A binder for this site on a putative phage metallopeptidase domain-containing protein from Nitrospirota has to satisfy two kinds of chemistry at once. The surface offers a patch of leucine, isoleucine and tyrosine side chains, and beside it lie charged groups, including a cluster of arginines, that are costly to bury without partners.

Target sequence: MGNRYEEAQVDVRTLVGEIVAEFMPELINARIKVLFDVKKRTSRGKIVISRLQKCSDLLRFLTKDETGGGEGYDFILYLDKVTINAVDKDDKVRIIRHQLRHIEVDIETPENPYKIVHPDVRDFFIELELNKQDIRWAERVSEVAASLYEAKTEAEAKL

Starting binder: MTEKELRKEALFEELEELDKALEKKFPNYPDNEGAEELQEYVEELSKFAMENGPEEFIKKYLQ

Backbone model:
Amino acid sequence: MGNRYEEAQVDVRTLVGEIVAEFMPELINARIKVLFDVKKRTSRGKIVISRLQKCSDLLRFLTKDETGGGEGYDFILYLDKVTINAVDKDDKVRIIRHQLRHIEVDIETPENPYKIVHPDVRDFFIELELNKQDIRWAERVSEVAASLYEAKTEAEAKL
Amino acid sequence: MTEKELRKEALFEELEELDKALEKKFPNYPDNEGAEELQEYVEELSKFAMENGPEEFIKKYLQ
């Protein structure tokens, strides 16, 4: 049987747990299934190295026996097997941490506390190199924009 | 095959069917941008599959 997915190795699954504990402790209760994708996936001309999927009710049901509380997984983290097995540990951490950063916790909805959000920045390799001495430039510009529009909104409210 | 093993096989088959439905609806999938439309569609697919079973799911979404 030519399955596309397989369960990730124990060392990778353990690393995901270590990354949550160190960098994203708010995710301590999130149940994350880690799968290897054994087939190359391409999107927009680039190899898909990783992706994160929030589990629907069907996927939670299908994984319920794998979790101690019988509630199933909250997310599936997909990692390209060929790539993950080839890169060093620091890059494995970067890949996994980047994907997990997409999870936002909303404590106001405890029955469904997780949602997926967009990254703050989308960029090009050449621009990353050009701006390597000032990695906060995008945040700085975003803060300027937010401040200017807040001032505009307050001025309009006085009318 | 145990009940647990059958459920695991069903999971992997479901993930591949979900891939097909999402690729059909969203040509740039899985270029995931946290899109609300993607998440809403996944929930629609999940509800339909649970209520109607795999034959009706294939008929409605994969033809």

The binder meets the target through two helices and their connecting loop. All structures and binding outcomes described here are predicted by computation, and none is measured. Each variant is built on and compared with the baseline, the best design up to that point.

## Variant 1: E14W

The E14W variant, modelled in complex with the target, appears to be a much stronger binder and becomes the baseline. Glu14, in the first helix, lies against target Leu58 and Leu62, and tryptophan keeps both while also reaching Leu59. A broad aromatic ring probably suits these leucines better than a carboxylate does.

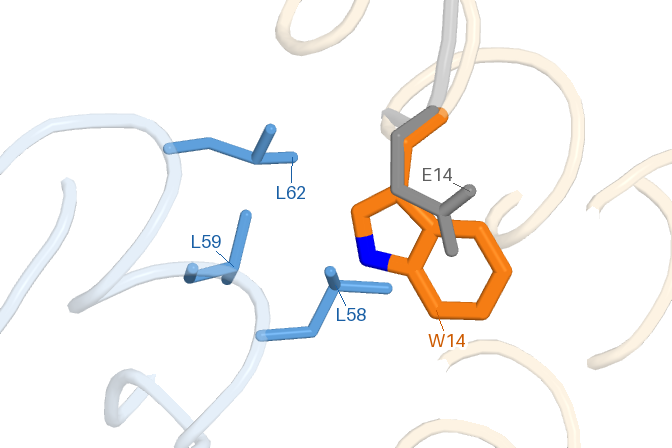
E14W with target Leu58, Leu59 and Leu62, showing the old side chain in gray, the new one in orange and target residues in blue. In every panel, a dashed line is a polar contact in that particular model; only those that persist from model to model count as bonds in the text.

## Variant 2: E23D

The E23D substitution reduces predicted affinity and is not kept. Both acids form a salt bridge from the first helix to target Arg41, so the contacts leave the decline unexplained.

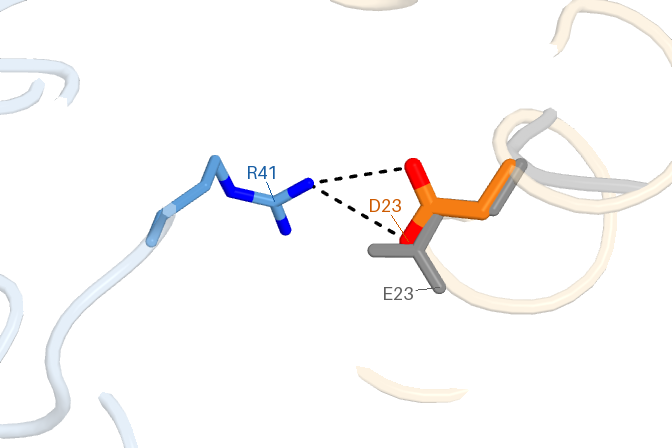
E23D with target Arg41.

## Variant 3: R7M

In the R7M variant, predicted recognition of the target is about equal to that of the baseline, which stands. Arg7, early in the first helix, touches target Leu62 and pairs with Asp65, but sits near the like-charged Lys64. Methionine loses both the attraction and the repulsion while contacting Phe61 and Leu62, changes that may cancel.

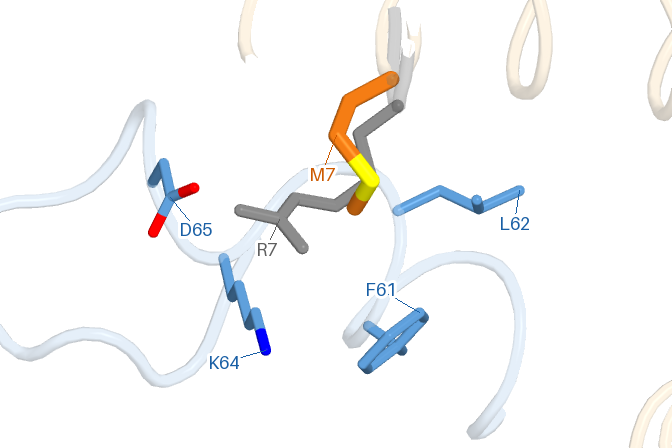
R7M with target Phe61, Leu62, Lys64 and Asp65.

## Variant 4: K8E

Introducing K8E brings a decline in predicted binding, and Lys8 stays. Its salt bridge from the first helix to target Glu7 gives way to two neighbouring negative charges, a likely source of the loss.

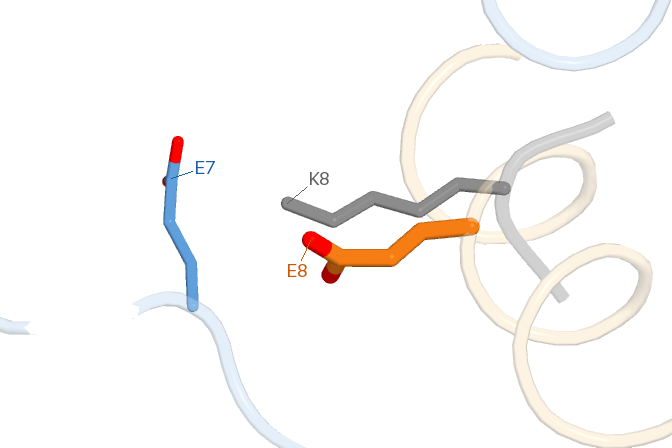
K8E with target Glu7.

## Variant 5: E16W

The modelled E16W variant seems to bind about as well as the baseline and is not adopted. Glu16, in the first helix, rests against target Arg4 and hydrogen-bonds to its backbone, whereas tryptophan finds no consistent partner. These contacts therefore appear dispensable in this background.

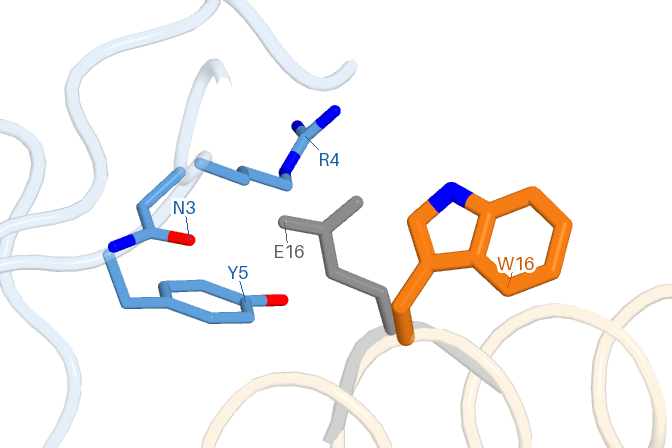
E16W with target Asn3, Arg4 and Tyr5.

## Variant 6: E16L/L18R

The E16L/L18R pair sharply reduces predicted affinity and is discarded. Leu16 still touches target Arg4 but loses the backbone hydrogen bond. Binder Leu18 only grazes target Gln53, while Arg18 hydrogen-bonds to Gln53 and Tyr78 and brings a positive charge near Arg51. Since E16W tolerates losing the backbone bond, this repulsion is a plausible cause, although neither mutation is tested alone.

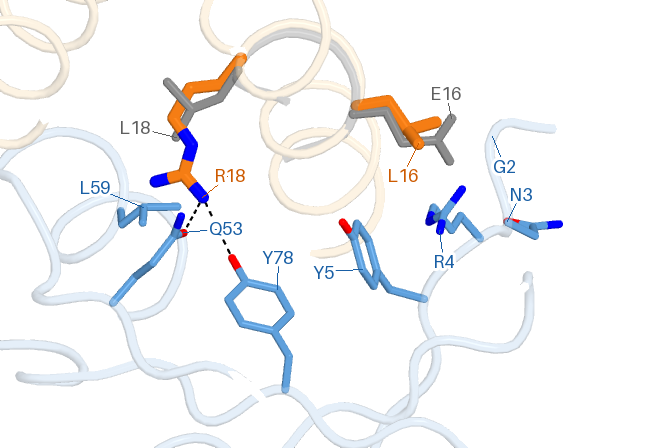
E16L/L18R with target Gly2, Asn3, Arg4, Tyr5, Gln53, Leu59 and Tyr78.

## Variant 7: L15M/S46V

In the L15M/S46V variant, predicted recognition is far poorer than in the baseline, which stands. No reliable binding geometry emerges. In the baseline, Leu15 nestles among target Tyr5, Leu59 and Ile76, and Ser46 in the second helix hydrogen-bonds to target Ser56 and the Leu58 backbone. Valine has no hydroxyl for such bonds and methionine reshapes a nonpolar contact, so either could be responsible.

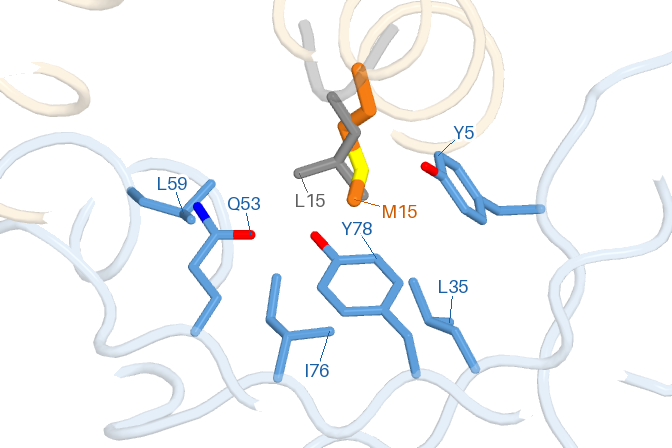
L15M with target Tyr5, Leu35, Gln53, Leu59, Ile76 and Tyr78.

## Variant 8: K4R/L11P/A35E

Introducing K4R/L11P/A35E produces a steep decline in predicted binding, and none is retained. Binder Leu11 contacts target Lys33, Leu62 and Thr63, of which proline keeps only Leu62. Arg4 in the binder loses the contact of Lys4 with target Asp65, while Glu35 meets target His118 more fully than alanine does. Proline may distort the first helix, consistent with shifted contacts at neighbouring positions, but its effect is not isolated.

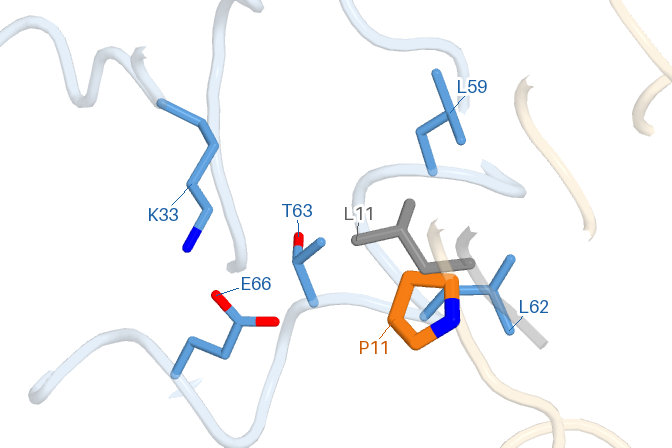
L11P with target Lys33, Leu59, Leu62, Thr63 and Glu66.

## Variant 9: K4N/N32M

The K4N/N32M variant is seemingly a weaker binder in the model and is set aside. Asn4 scarcely reaches target Asp65, and in the loop Met32 loses the faint contacts of Asn32 with target Leu52 and His118. Removing a positive charge near Asp65 may contribute, but these small changes offer no firm explanation.

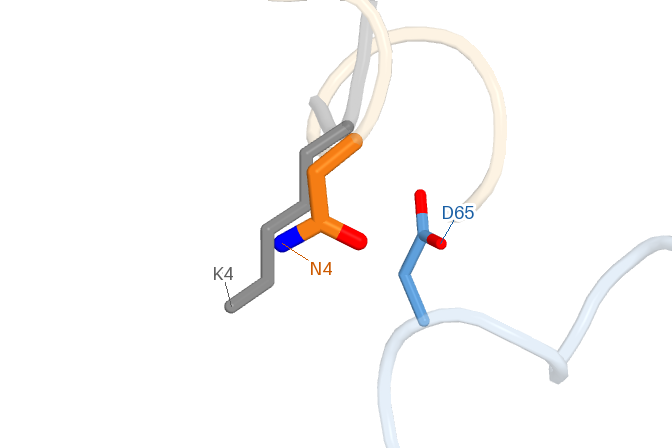
K4N with target Asp65.

## Variant 10: D19R

The D19R substitution greatly reduces predicted affinity, leaving no dependable model of the complex, and is rejected. Asp19, in the first helix, hydrogen-bonds to target Tyr5 and forms salt bridges with Arg41 and Arg51. Arginine here presumably turns that attraction into repulsion while adding bulk.

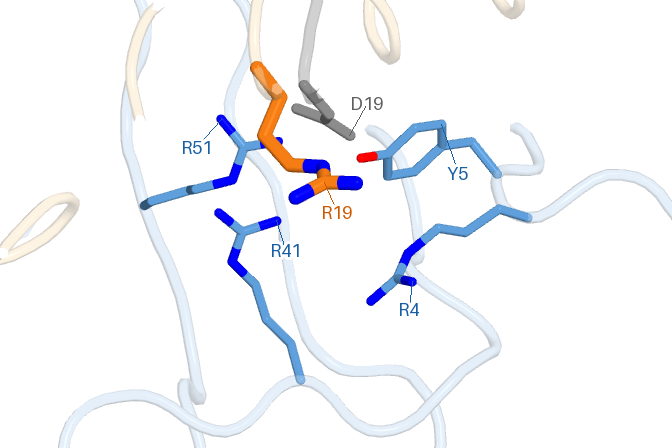
D19R with target Arg4, Tyr5, Arg41 and Arg51.

## Variant 11: R7K/E33D/Q39E

In the R7K/E33D/Q39E variant, predicted recognition is poorer, and the baseline is unchanged. Lys7 preserves the salt bridge to target Asp65 but leaves Leu62. In the loop, Asp33 loses the salt bridge of Glu33 to target Arg122 and only brushes Leu52 and His118. Glu39, in the second helix, gives up a marginal contact with target Ile116. Any of these losses could contribute.

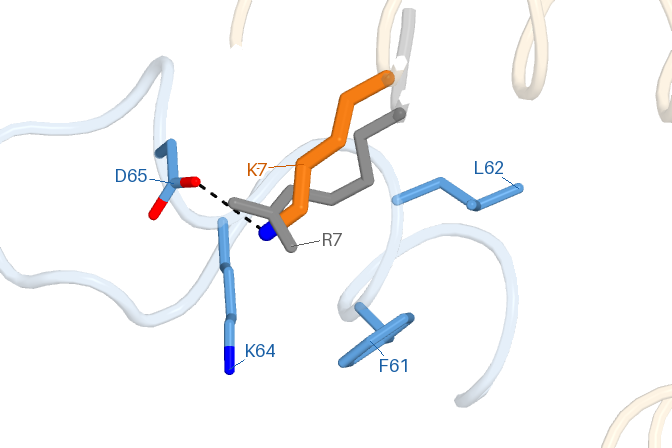
R7K with target Phe61, Leu62, Lys64 and Asp65.

## Variant 12: L11H/Y29R

Introducing L11H/Y29R causes a large drop in predicted binding, with no convincing placement on the target, so both are dropped. Histidine puts a polar ring where Leu11 meets target Lys33, Leu62 and Thr63. Arginine replaces loop residue Tyr29, a hydrogen-bond partner of target Arg51, with a like charge. Either mismatch might disrupt the interface.

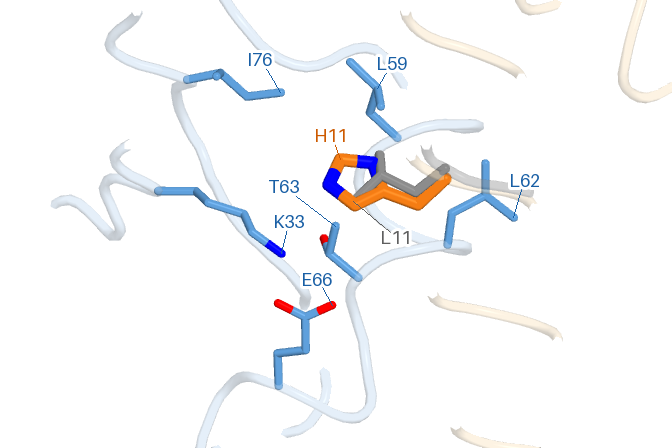
L11H with target Lys33, Leu59, Leu62, Thr63, Glu66 and Ile76.

## Variant 13: F12L/D19K/S46Q

The modelled F12L/D19K/S46Q variant appears to be a far weaker binder and is not kept. Its position on the target is uncertain. Leucine removes the Phe12 ring that lies against target Tyr5 and Leu35, and glutamine lengthens the hydrogen-bonding side chain at position 46. Lys19 repeats the charge reversal of D19R beside target Arg41 and Arg51, which may be sufficient to explain the result.

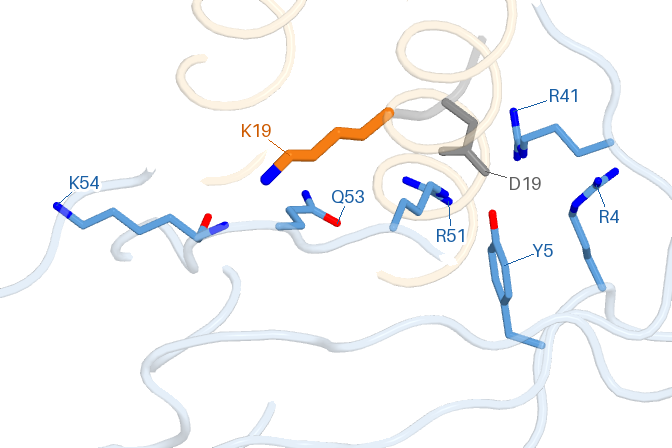
D19K, with the variant superimposed on the earlier design's pose, beside target Arg4, Tyr5, Arg41, Arg51, Gln53 and Lys54.

## Variant 14: L11M/S46E

The L11M/S46E pair enhances predicted affinity and becomes the baseline. Met11 retains the contacts of leucine with target Lys33, Leu62 and Thr63. Glu46 preserves the hydrogen bonds of serine, adds one to the target Asp57 backbone, and lies against Ser56 and Leu58. Binder Phe12 also gains contact with target Glu6, and Glu16 with Gly2 and the Asn3 backbone. The fuller interface may explain the gain, which cannot be assigned to either mutation.

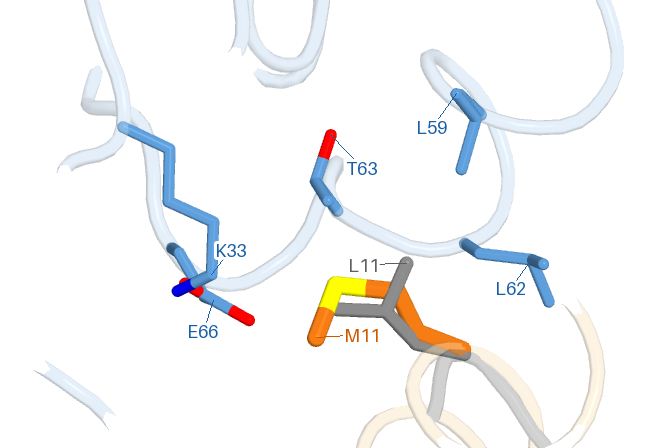
L11M with target Lys33, Leu59, Leu62, Thr63 and Glu66.

## Variant 15: L15I/A35P/E46S

In the L15I/A35P/E46S variant, predicted recognition improves over the baseline, and all three mutations carry forward. Ile15 keeps target Tyr5, Leu59 and Ile76 and adds Tyr78. Pro35 settles against target Ile116 and His118, where alanine only skims His118. Its position near the start of the second helix may explain why proline is tolerated. Restoring Ser46 surrenders the extra contacts of glutamate, so the added nonpolar contact at positions 15 and 35 plausibly drives the gain, though no mutation is isolated.

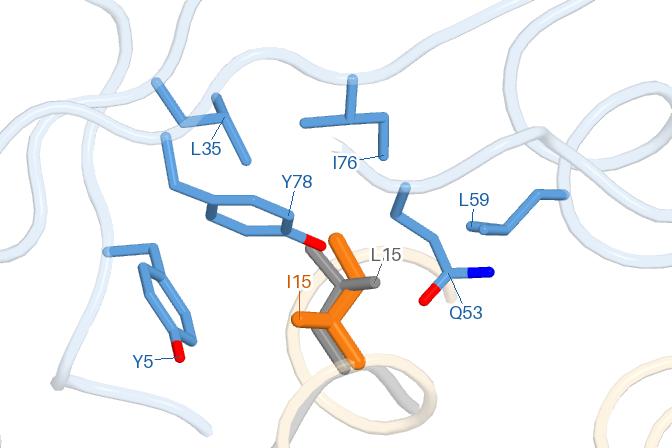
L15I with target Tyr5, Leu35, Gln53, Leu59, Ile76 and Tyr78.

## Variant 16: R7N/E16I

Introducing R7N/E16I leads to a large decline in predicted binding, and the baseline stands. Asn7 keeps target Leu62 but loses Lys64 and the Asp65 salt bridge. Ile16 touches only target Tyr5, abandoning Gly2 and the backbone hydrogen bonds to Asn3 and Arg4. R7M and E16W are each neutral on an earlier baseline, so the cost may reflect these particular side chains, their combination or the changed background.

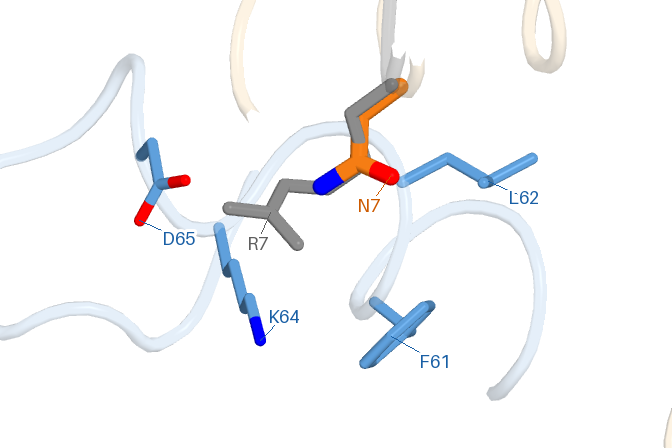
R7N with target Phe61, Leu62, Lys64 and Asp65.

## What the predictions favor

The best design is variant 15, which differs from the start by L11M/E14W/L15I/A35P and is predicted to bind far better.

Final binder: MTEKELRKEAMFEWIEELDKALEKKFPNYPDNEGPEELQEYVEELSKFAMENGPEEFIKKYLQ

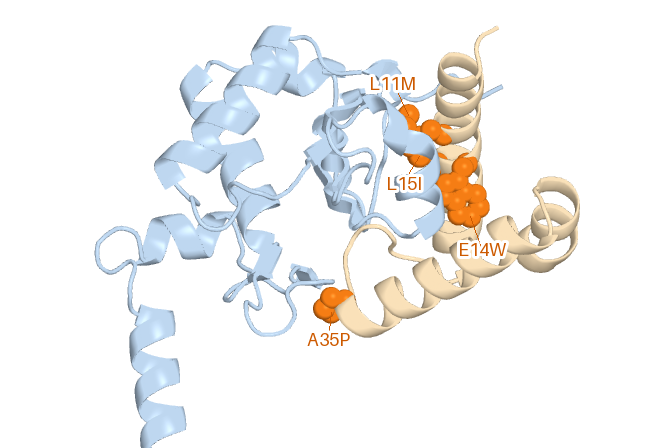
The final complex, with the target in pale blue, the binder in pale orange and the side chains that differ from the start as orange spheres.

The predictions favor a nonpolar face on the binder's first helix, with Met11, Phe12, Trp14 and Ile15 covering target Tyr5, Leu35, Leu58, Leu59, Leu62 and Ile76. Tryptophan at position 14 is the only gain traced to a single mutation. Charge should complement the target, with binder Asp19 facing Arg41 and Arg51, glutamate in preference to aspartate at 23, and Lys8 opposite target Glu7. Elsewhere, the favored designs have Tyr29 against target Arg51, serine or glutamate at 46 bonding to target Ser56 and the nearby backbone, and, in the best of them, Pro35 against target Ile116 and His118.

The clearest changes to avoid are a positive charge at binder position 19 and a negative one at 8. Arginine at 18 or 29, proline or histidine at 11, and valine or glutamine at 46 are also suspect, although they appear only alongside other mutations.